# Fitting a helical minibinder to a grass MCAfunc domain

A protein surface that mixes oily and charged side chains poses a double problem: a binder must cover the hydrophobic groups while leaving nearby charges with either water or a partner. This site, on an MCAfunc domain-containing protein from the grasses (Poaceae), presented such a mixture, with leucines, isoleucines and aromatic rings alongside arginines and glutamates.

Target sequence: MASSSWDRVGQAASVIQVTGVDAFGLVNMIVQAAHTARRNRDLCQQLAQHVLIVADLLRKLDIPALRQHLETRRPLELLDAALFRAYKLVRSCAQRQENTSQIYQMFTGAEVASKLRLAQEEIDRYINLIPMITLVAAVGARQATNEVHEDGSNDAAPTQSRLPEYVIKLFSVYYQIP

Starting binder, 68 residues: MTEEEARRELSEVNYQLSFARSALRELKRALRTAGGQDAEVLRVAIEQAEENIRDLEARQAELEAMLA

A model of the two together, with the target as the first chain:
């Protein structure tokens, strides 16, 4: 059953390729929709707070570089899809509802609340993976540098590539390393 | 949650597990030659990856039970 192009976005192509909206745009749309939520307002605001953390983490990344490699591109694409699904849920909480029974509204509200909690958990899993994505990329670059130097004896002082400062800072902030 | 939603989430959890396990191996390898602050960052990341894997495995089991 084909429907609108929106129904196909979460399945086939990356969200950015179909919609033209990147993860930062999706975060902004979620936050704006959460401001106008009529139902499930607390959960919508909690979800908005979580996606703002995602935006802060993404600003520290070289997204074009991460998209060059499958192992770091794929999690970013899945995050984009999760953000788009979250946007649709929050948008549905902002829509006007006319003259439906209070019991029906309580039932559909509980269903949407359950989906909002699942979306929050899903996004939290990607938030937890972003530092690892960053570190894997940095370790790979460090290994490439070491391969160039391993040809000779260790005649240079321990000149191993250090992890980039932004990676160290990201982990210090995210995991509170002194 | 619908069966379609559960199957989608299971597919994503399976991918996240595959990534986290591969990342854990790479981080442990890097730790063997790391010192100072780099080693501290790698140790913390390894601990967090192990915790994430446990959480993902628990969610995987929940989703597989829903779909059984």
């Amino acid at each position: 059953m084909a429907s609108s192009s929106w129904d196909r976005v979460g399945q086939a192509a990356s969200v950015i390729q179909v919609t033209g909206v990147d993860a930062f745009g999706l975060v902004n749309m979620i936050v704006q929709a959460a401001h106008t939520a009529r139902r499930n307002r607390d959960l919508c605001q909690q979800l908005a707070q979580h996606v703002l953390i995602v935006a802060d983490l993404l600003r520290k990344l070289d997204i074009p570089a991460l998209r060059q490699h499958l192992e770091t591109r794929r999690p970013l694409e899945l995050l984009d899809a999760a953000l788009f699904r979250a946007y649709k849920l929050v948008r549905s909480c902002a829509q006007r509802q006319e003259n439906t029974s209070q019991i029906y509204q309580m039932f559909t509200g509980a269903e949407v609340a359950s989906k909002l909690r699942l979306a929050q958990e899903e996004i939290d899993r990607y938030i937890n993976l972003i530092p690892m994505i960053t570190l894997v990329a940095a370790v790979g670059a460090r290994q490439a540098t070491n391969e160039v130097h391993e040809d000779g004896s260790n005649d240079a002082a321990p000149t191993q590539s250090r992890l980039p400062e932004y990676v160290i800072k990201l982990f210090s902030v995210y995991y509170q390393i002194p | 949650m619908t069966e379609e939603e559960a199957r989608r989430e299971l597919s994503e959890v399976n991918y996240q597990l595959s990534f986290a396990r591969s990342a854990l191996r790479e981080l442990k390898r890097a730790l063997r030659t790391a010192g100072g602050q780099d080693a501290e960052v790698l140790r913390v990341a390894i601990e967090q990856a192990e915790e994430n894997i446990r959480d993902l495995e628990a969610r995987q089991a929940e989703l597989e039970a829903m779909l059984a």

All structures and binding effects here were predicted by a model, and experiments might show something different. Each variant carried one substitution and was compared with its parent, the best design up to that point.

1. E40→M, in the binder's second helix, was predicted to be harmless. The glutamate had only grazed target I177, whereas methionine rested against it. The added hydrophobic contact brought no clear advantage, and the starting design remained the parent.

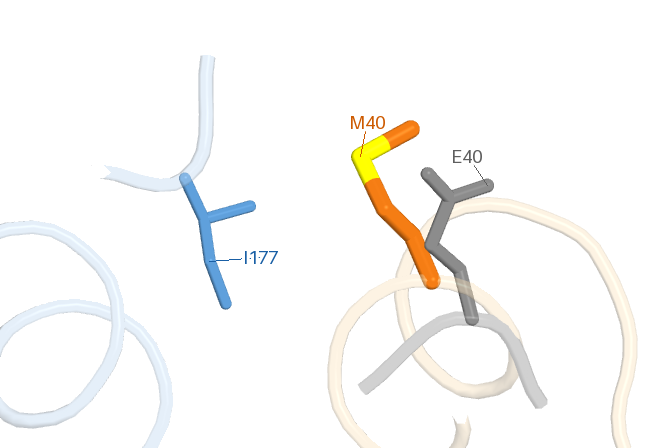
E40→M beside target I177, with the old side chain in gray, the new one in orange and target residues in blue. Here and below, any dashes link polar atoms that lie close in one sampled model; the text goes by what most predictions agree on, which may be fewer bonds.

2. V41→I, also in the second helix, made no appreciable difference to predicted binding. Both side chains nestled among target L135, L163, I168 and F171. This hydrophobic cluster apparently had room for one more carbon but did not reward it, so valine stayed.

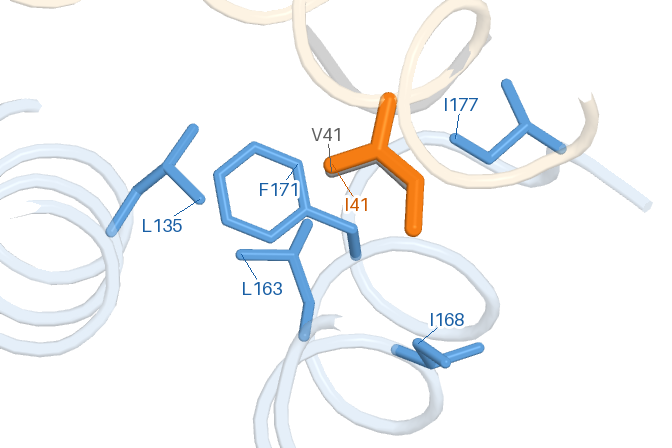
V41→I among target L135, L163, I168 and F171.

3. A34→Y, in the loop between the binder's helices, was computed to be neutral. Alanine had just brushed target R142, while tyrosine reached V139, S161, R162 and L163. Elsewhere, binder L27 gained target V136, but binder Y15 and Q37 lost target P75 and I168, respectively. Gains and losses may have cancelled, and the tyrosine was not kept.

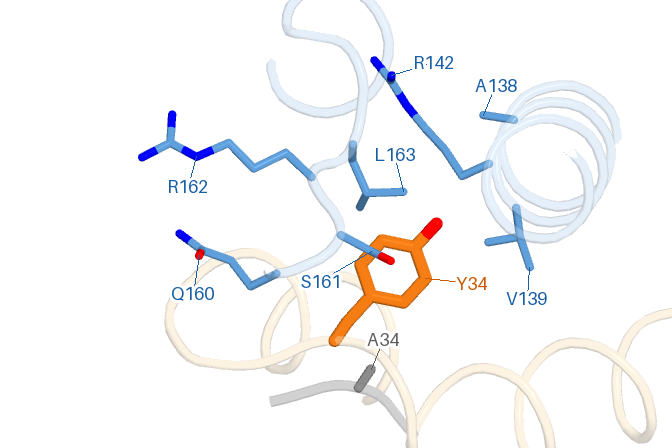
A34→Y with target V139, R142, S161, R162 and L163.

4. V41→D was predicted to be very harmful. Valine had sat against target L135, L163, I168 and F171, but the aspartate variant could not be placed reliably on the target. A likely reason was the cost of stripping water from a carboxylate and surrounding it with nonpolar groups.

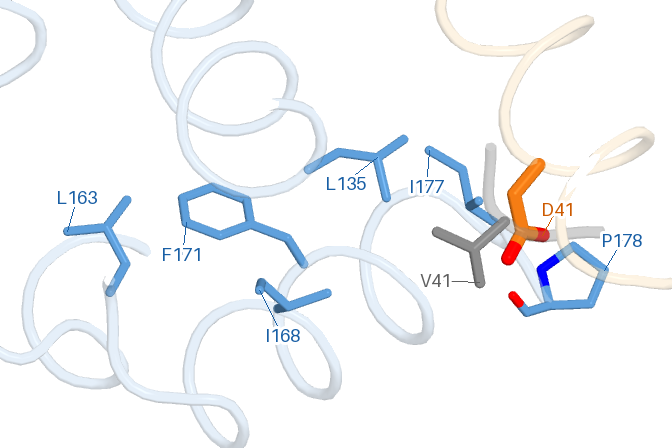
V41→D with target L135, L163, I168 and F171.

5. E9→W, in the first helix, left modelled binding about where it was. A salt bridge to target R125 gave way to contact between the indole ring and the same arginine. Arginine can partner both acids and aromatic rings, so this may have been an even trade. The parent kept its glutamate.

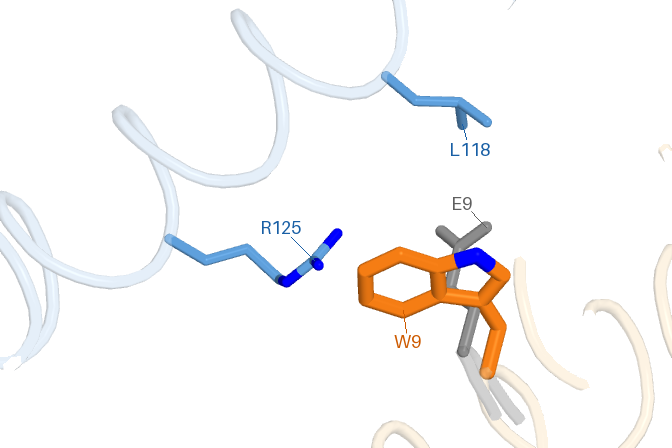
E9→W near target L118 and R125.

6. A45→L, in the second helix, came out as severely harmful in the prediction. Alanine had touched target F171, and with leucine no dependable binding arrangement emerged. The methyl group probably occupied a tight space where a longer, branched side chain would push the proteins apart.

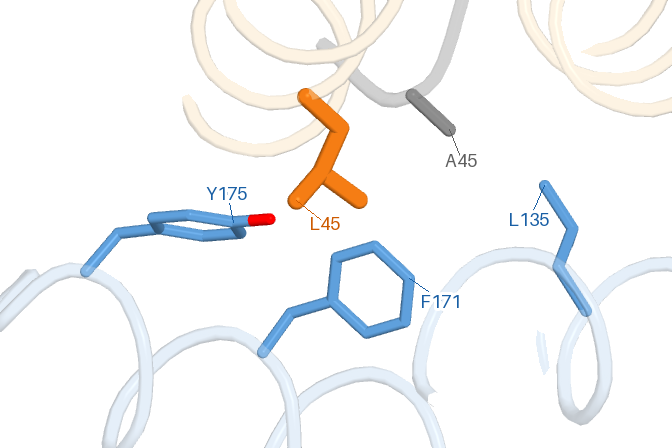
A45→L with target L135, F171 and Y175.

7. For A34→P, the predicted effect was harmful. The loop alanine had made only glancing contact with target R142, and the variant's position on the target was uncertain, so contacts did not explain the result. Proline restricts the backbone and may have distorted the turn between the helices.

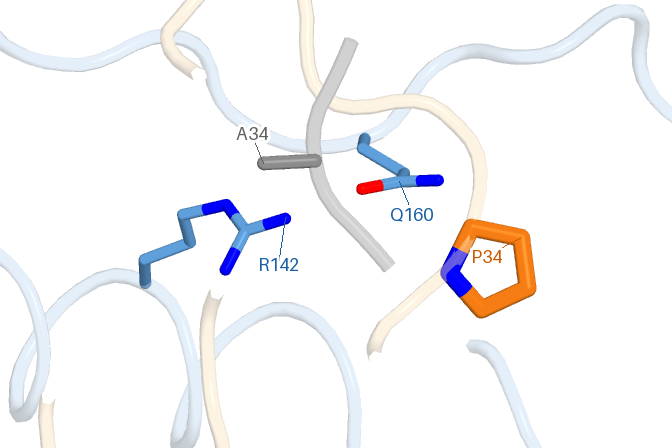
A34→P, overlaid on the parent's pose, near target R142 and Q160.

8. L27→F, in the first helix, was predicted to be very helpful. Leucine had contacted target L135, whereas phenylalanine spanned M132, L135 and V136. Binder F19 also gained target V136, although binder L42 lost target L135. The broad ring seemed to cover this hydrophobic helix face more fully than leucine could. This variant became the parent.

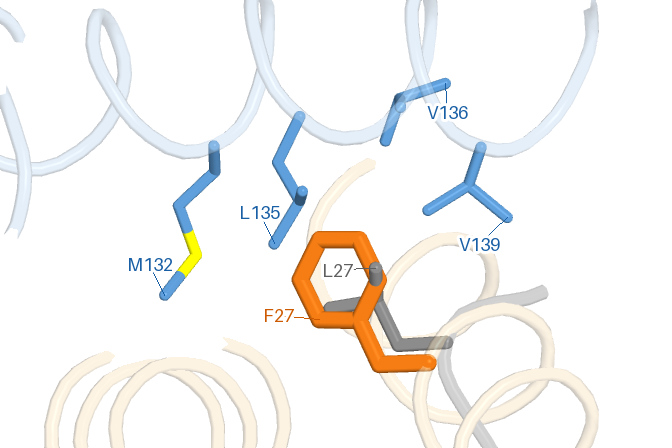
L27→F against target M132, L135, V136 and V139.

9. A45→Y, made in the new parent, was computed to be very harmful. Alanine had fitted against target F171, but the tyrosine variant yielded no trustworthy complex. An aliphatic and an aromatic replacement had now fared alike, suggesting that size was the obstacle at this position.

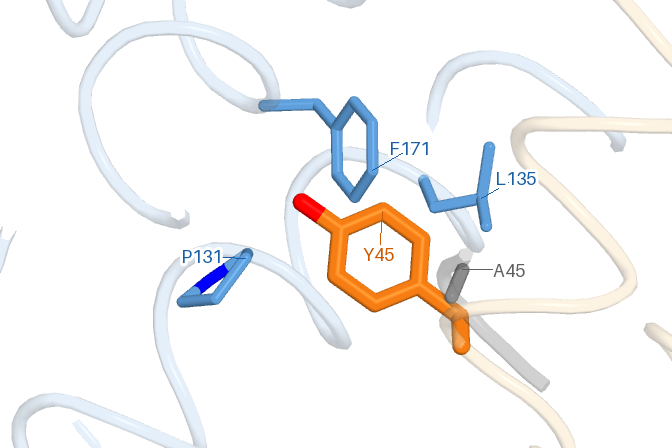
A45→Y with target P131, L135 and F171.

10. Q16→L, in the first helix, was predicted to be helpful. In the parent, glutamine had hydrogen-bonded to target R125 and Y126 and touched L129. Leucine gave up those bonds and lay against L78, Y126 and L129. Binder A20 and A23 also gained target M132, and binder F27 reached target V139, while binder F19 lost target L129. Interface hydrogen bonds often merely replace bonds to water, so burying a nonpolar side chain here may have been worth more. L16 joined F27 in the parent.

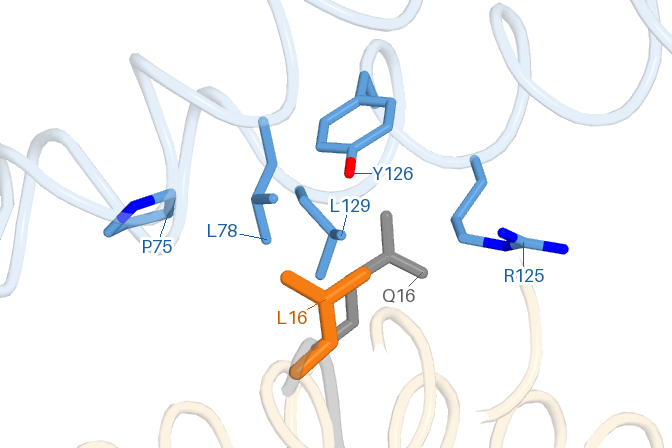
Q16→L among target L78, R125, Y126 and L129.

11. E4→I, near the start of the first helix, appeared harmless in the model. Neither side chain made a consistent contact with the target, which probably explained the indifference. Farther away, binder D38 lost its contact with target R162 at no evident cost. The substitution was not carried forward.

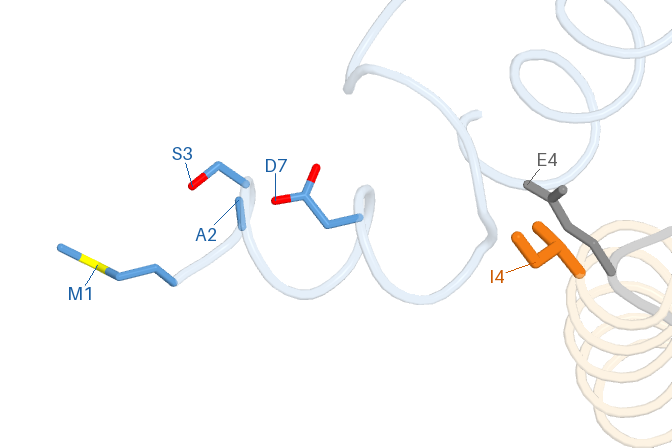
E4→I with target M1, A2, S3 and D7.

12. With A34→L, predicted binding was essentially unchanged. Leucine made fuller contact with target R142 than alanine had, but, as with tyrosine, extra contact from this loop position brought no benefit. Alanine remained.

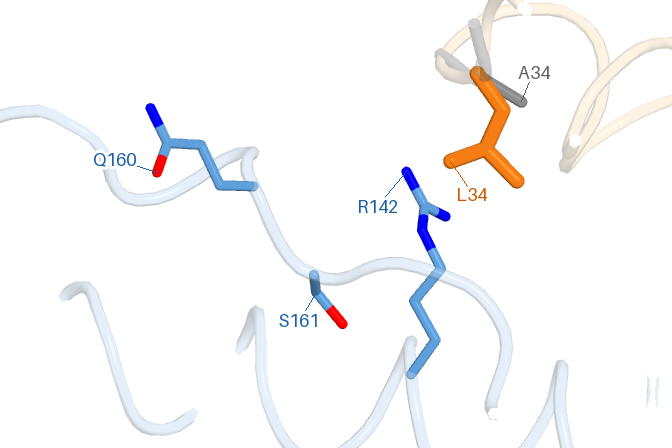
A34→L beside target R142, Q160 and S161.

13. V44→I, in the second helix, was predicted to be harmless. Valine and isoleucine both leaned on target Y175 and I177. The smaller residue apparently already supplied what this patch could use, and the parent stood.

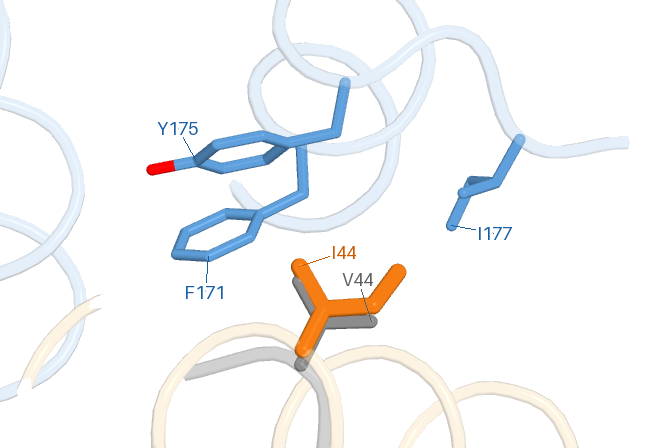
V44→I with target F171, Y175 and I177.

14. E12→Y, in the first helix, had a strongly harmful predicted effect. Glutamate had touched target L78 and formed a salt bridge with R85, despite lying near the similarly charged E122. Tyrosine kept only the L78 contact. Binder M1 lost target L118, and binder R8 parted from target R85, ending both a contact and a close approach of positive charges. New contacts from binder F19 to target E71 and from binder R59 to target R125 did not compensate. The lost salt bridge was a plausible cause, though the ring's bulk may also have shifted the helix.

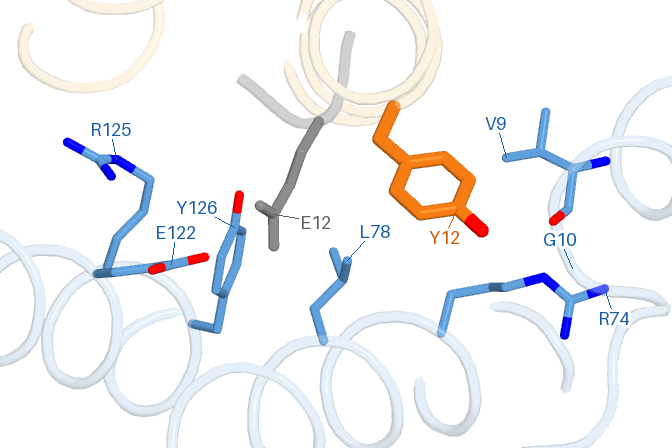
E12→Y with target R74, L78, E122, R125 and Y126.

15. F19→Y, in the first helix, was neutral by prediction. Tyrosine preserved the ring's contacts with target P75, M132, I133 and V136, and it also touched E71 and hydrogen-bonded to that residue's backbone. Binder N52 gained target N128 as well. The new bond may only have repaid the cost of taking the hydroxyl out of water, and phenylalanine was retained.

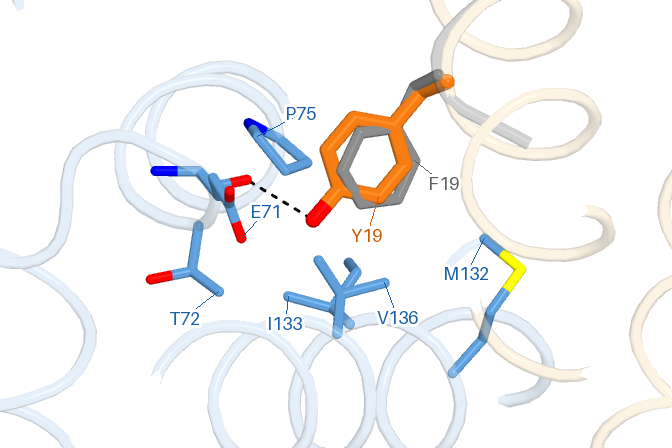
F19→Y among target E71, P75, M132, I133 and V136.

The best design overall was variant 10, carrying Q16→L/L27→F. It was predicted to bind far better than the starting design, and its interface was modelled with confidence.

Final sequence: MTEEEARRELSEVNYLLSFARSALREFKRALRTAGGQDAEVLRVAIEQAEENIRDLEARQAELEAMLA

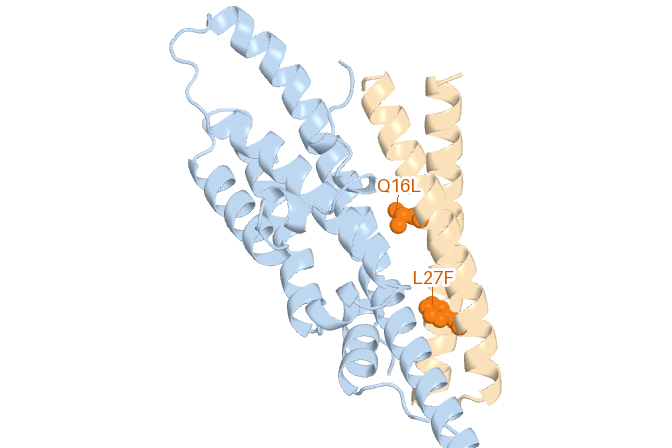
The whole final complex, with the target in pale blue, the binder in pale orange and the side chains of Q16→L/L27→F as orange spheres.

Taken together, the predictions favored a hydrophobic face on the binder's first helix: leucine at 16 against target L78, Y126 and L129, phenylalanine or tyrosine at 19 against P75, M132, I133 and V136, and phenylalanine at 27 across M132, L135, V136 and V139. Beside that face, they favored glutamate at binder position 12, paired with target R85.

On the binder's second helix, they favored valine or isoleucine at 41 and 44, and a small alanine at 45 against target F171. The larger or oilier residues tried at binder positions 4, 9, 34 and 40 were tolerated without gain, apart from proline at 34. That proline was among the choices the predictions argued against, along with a buried acid at 41, bulk at 45 and tyrosine in place of the salt-bridging glutamate at 12.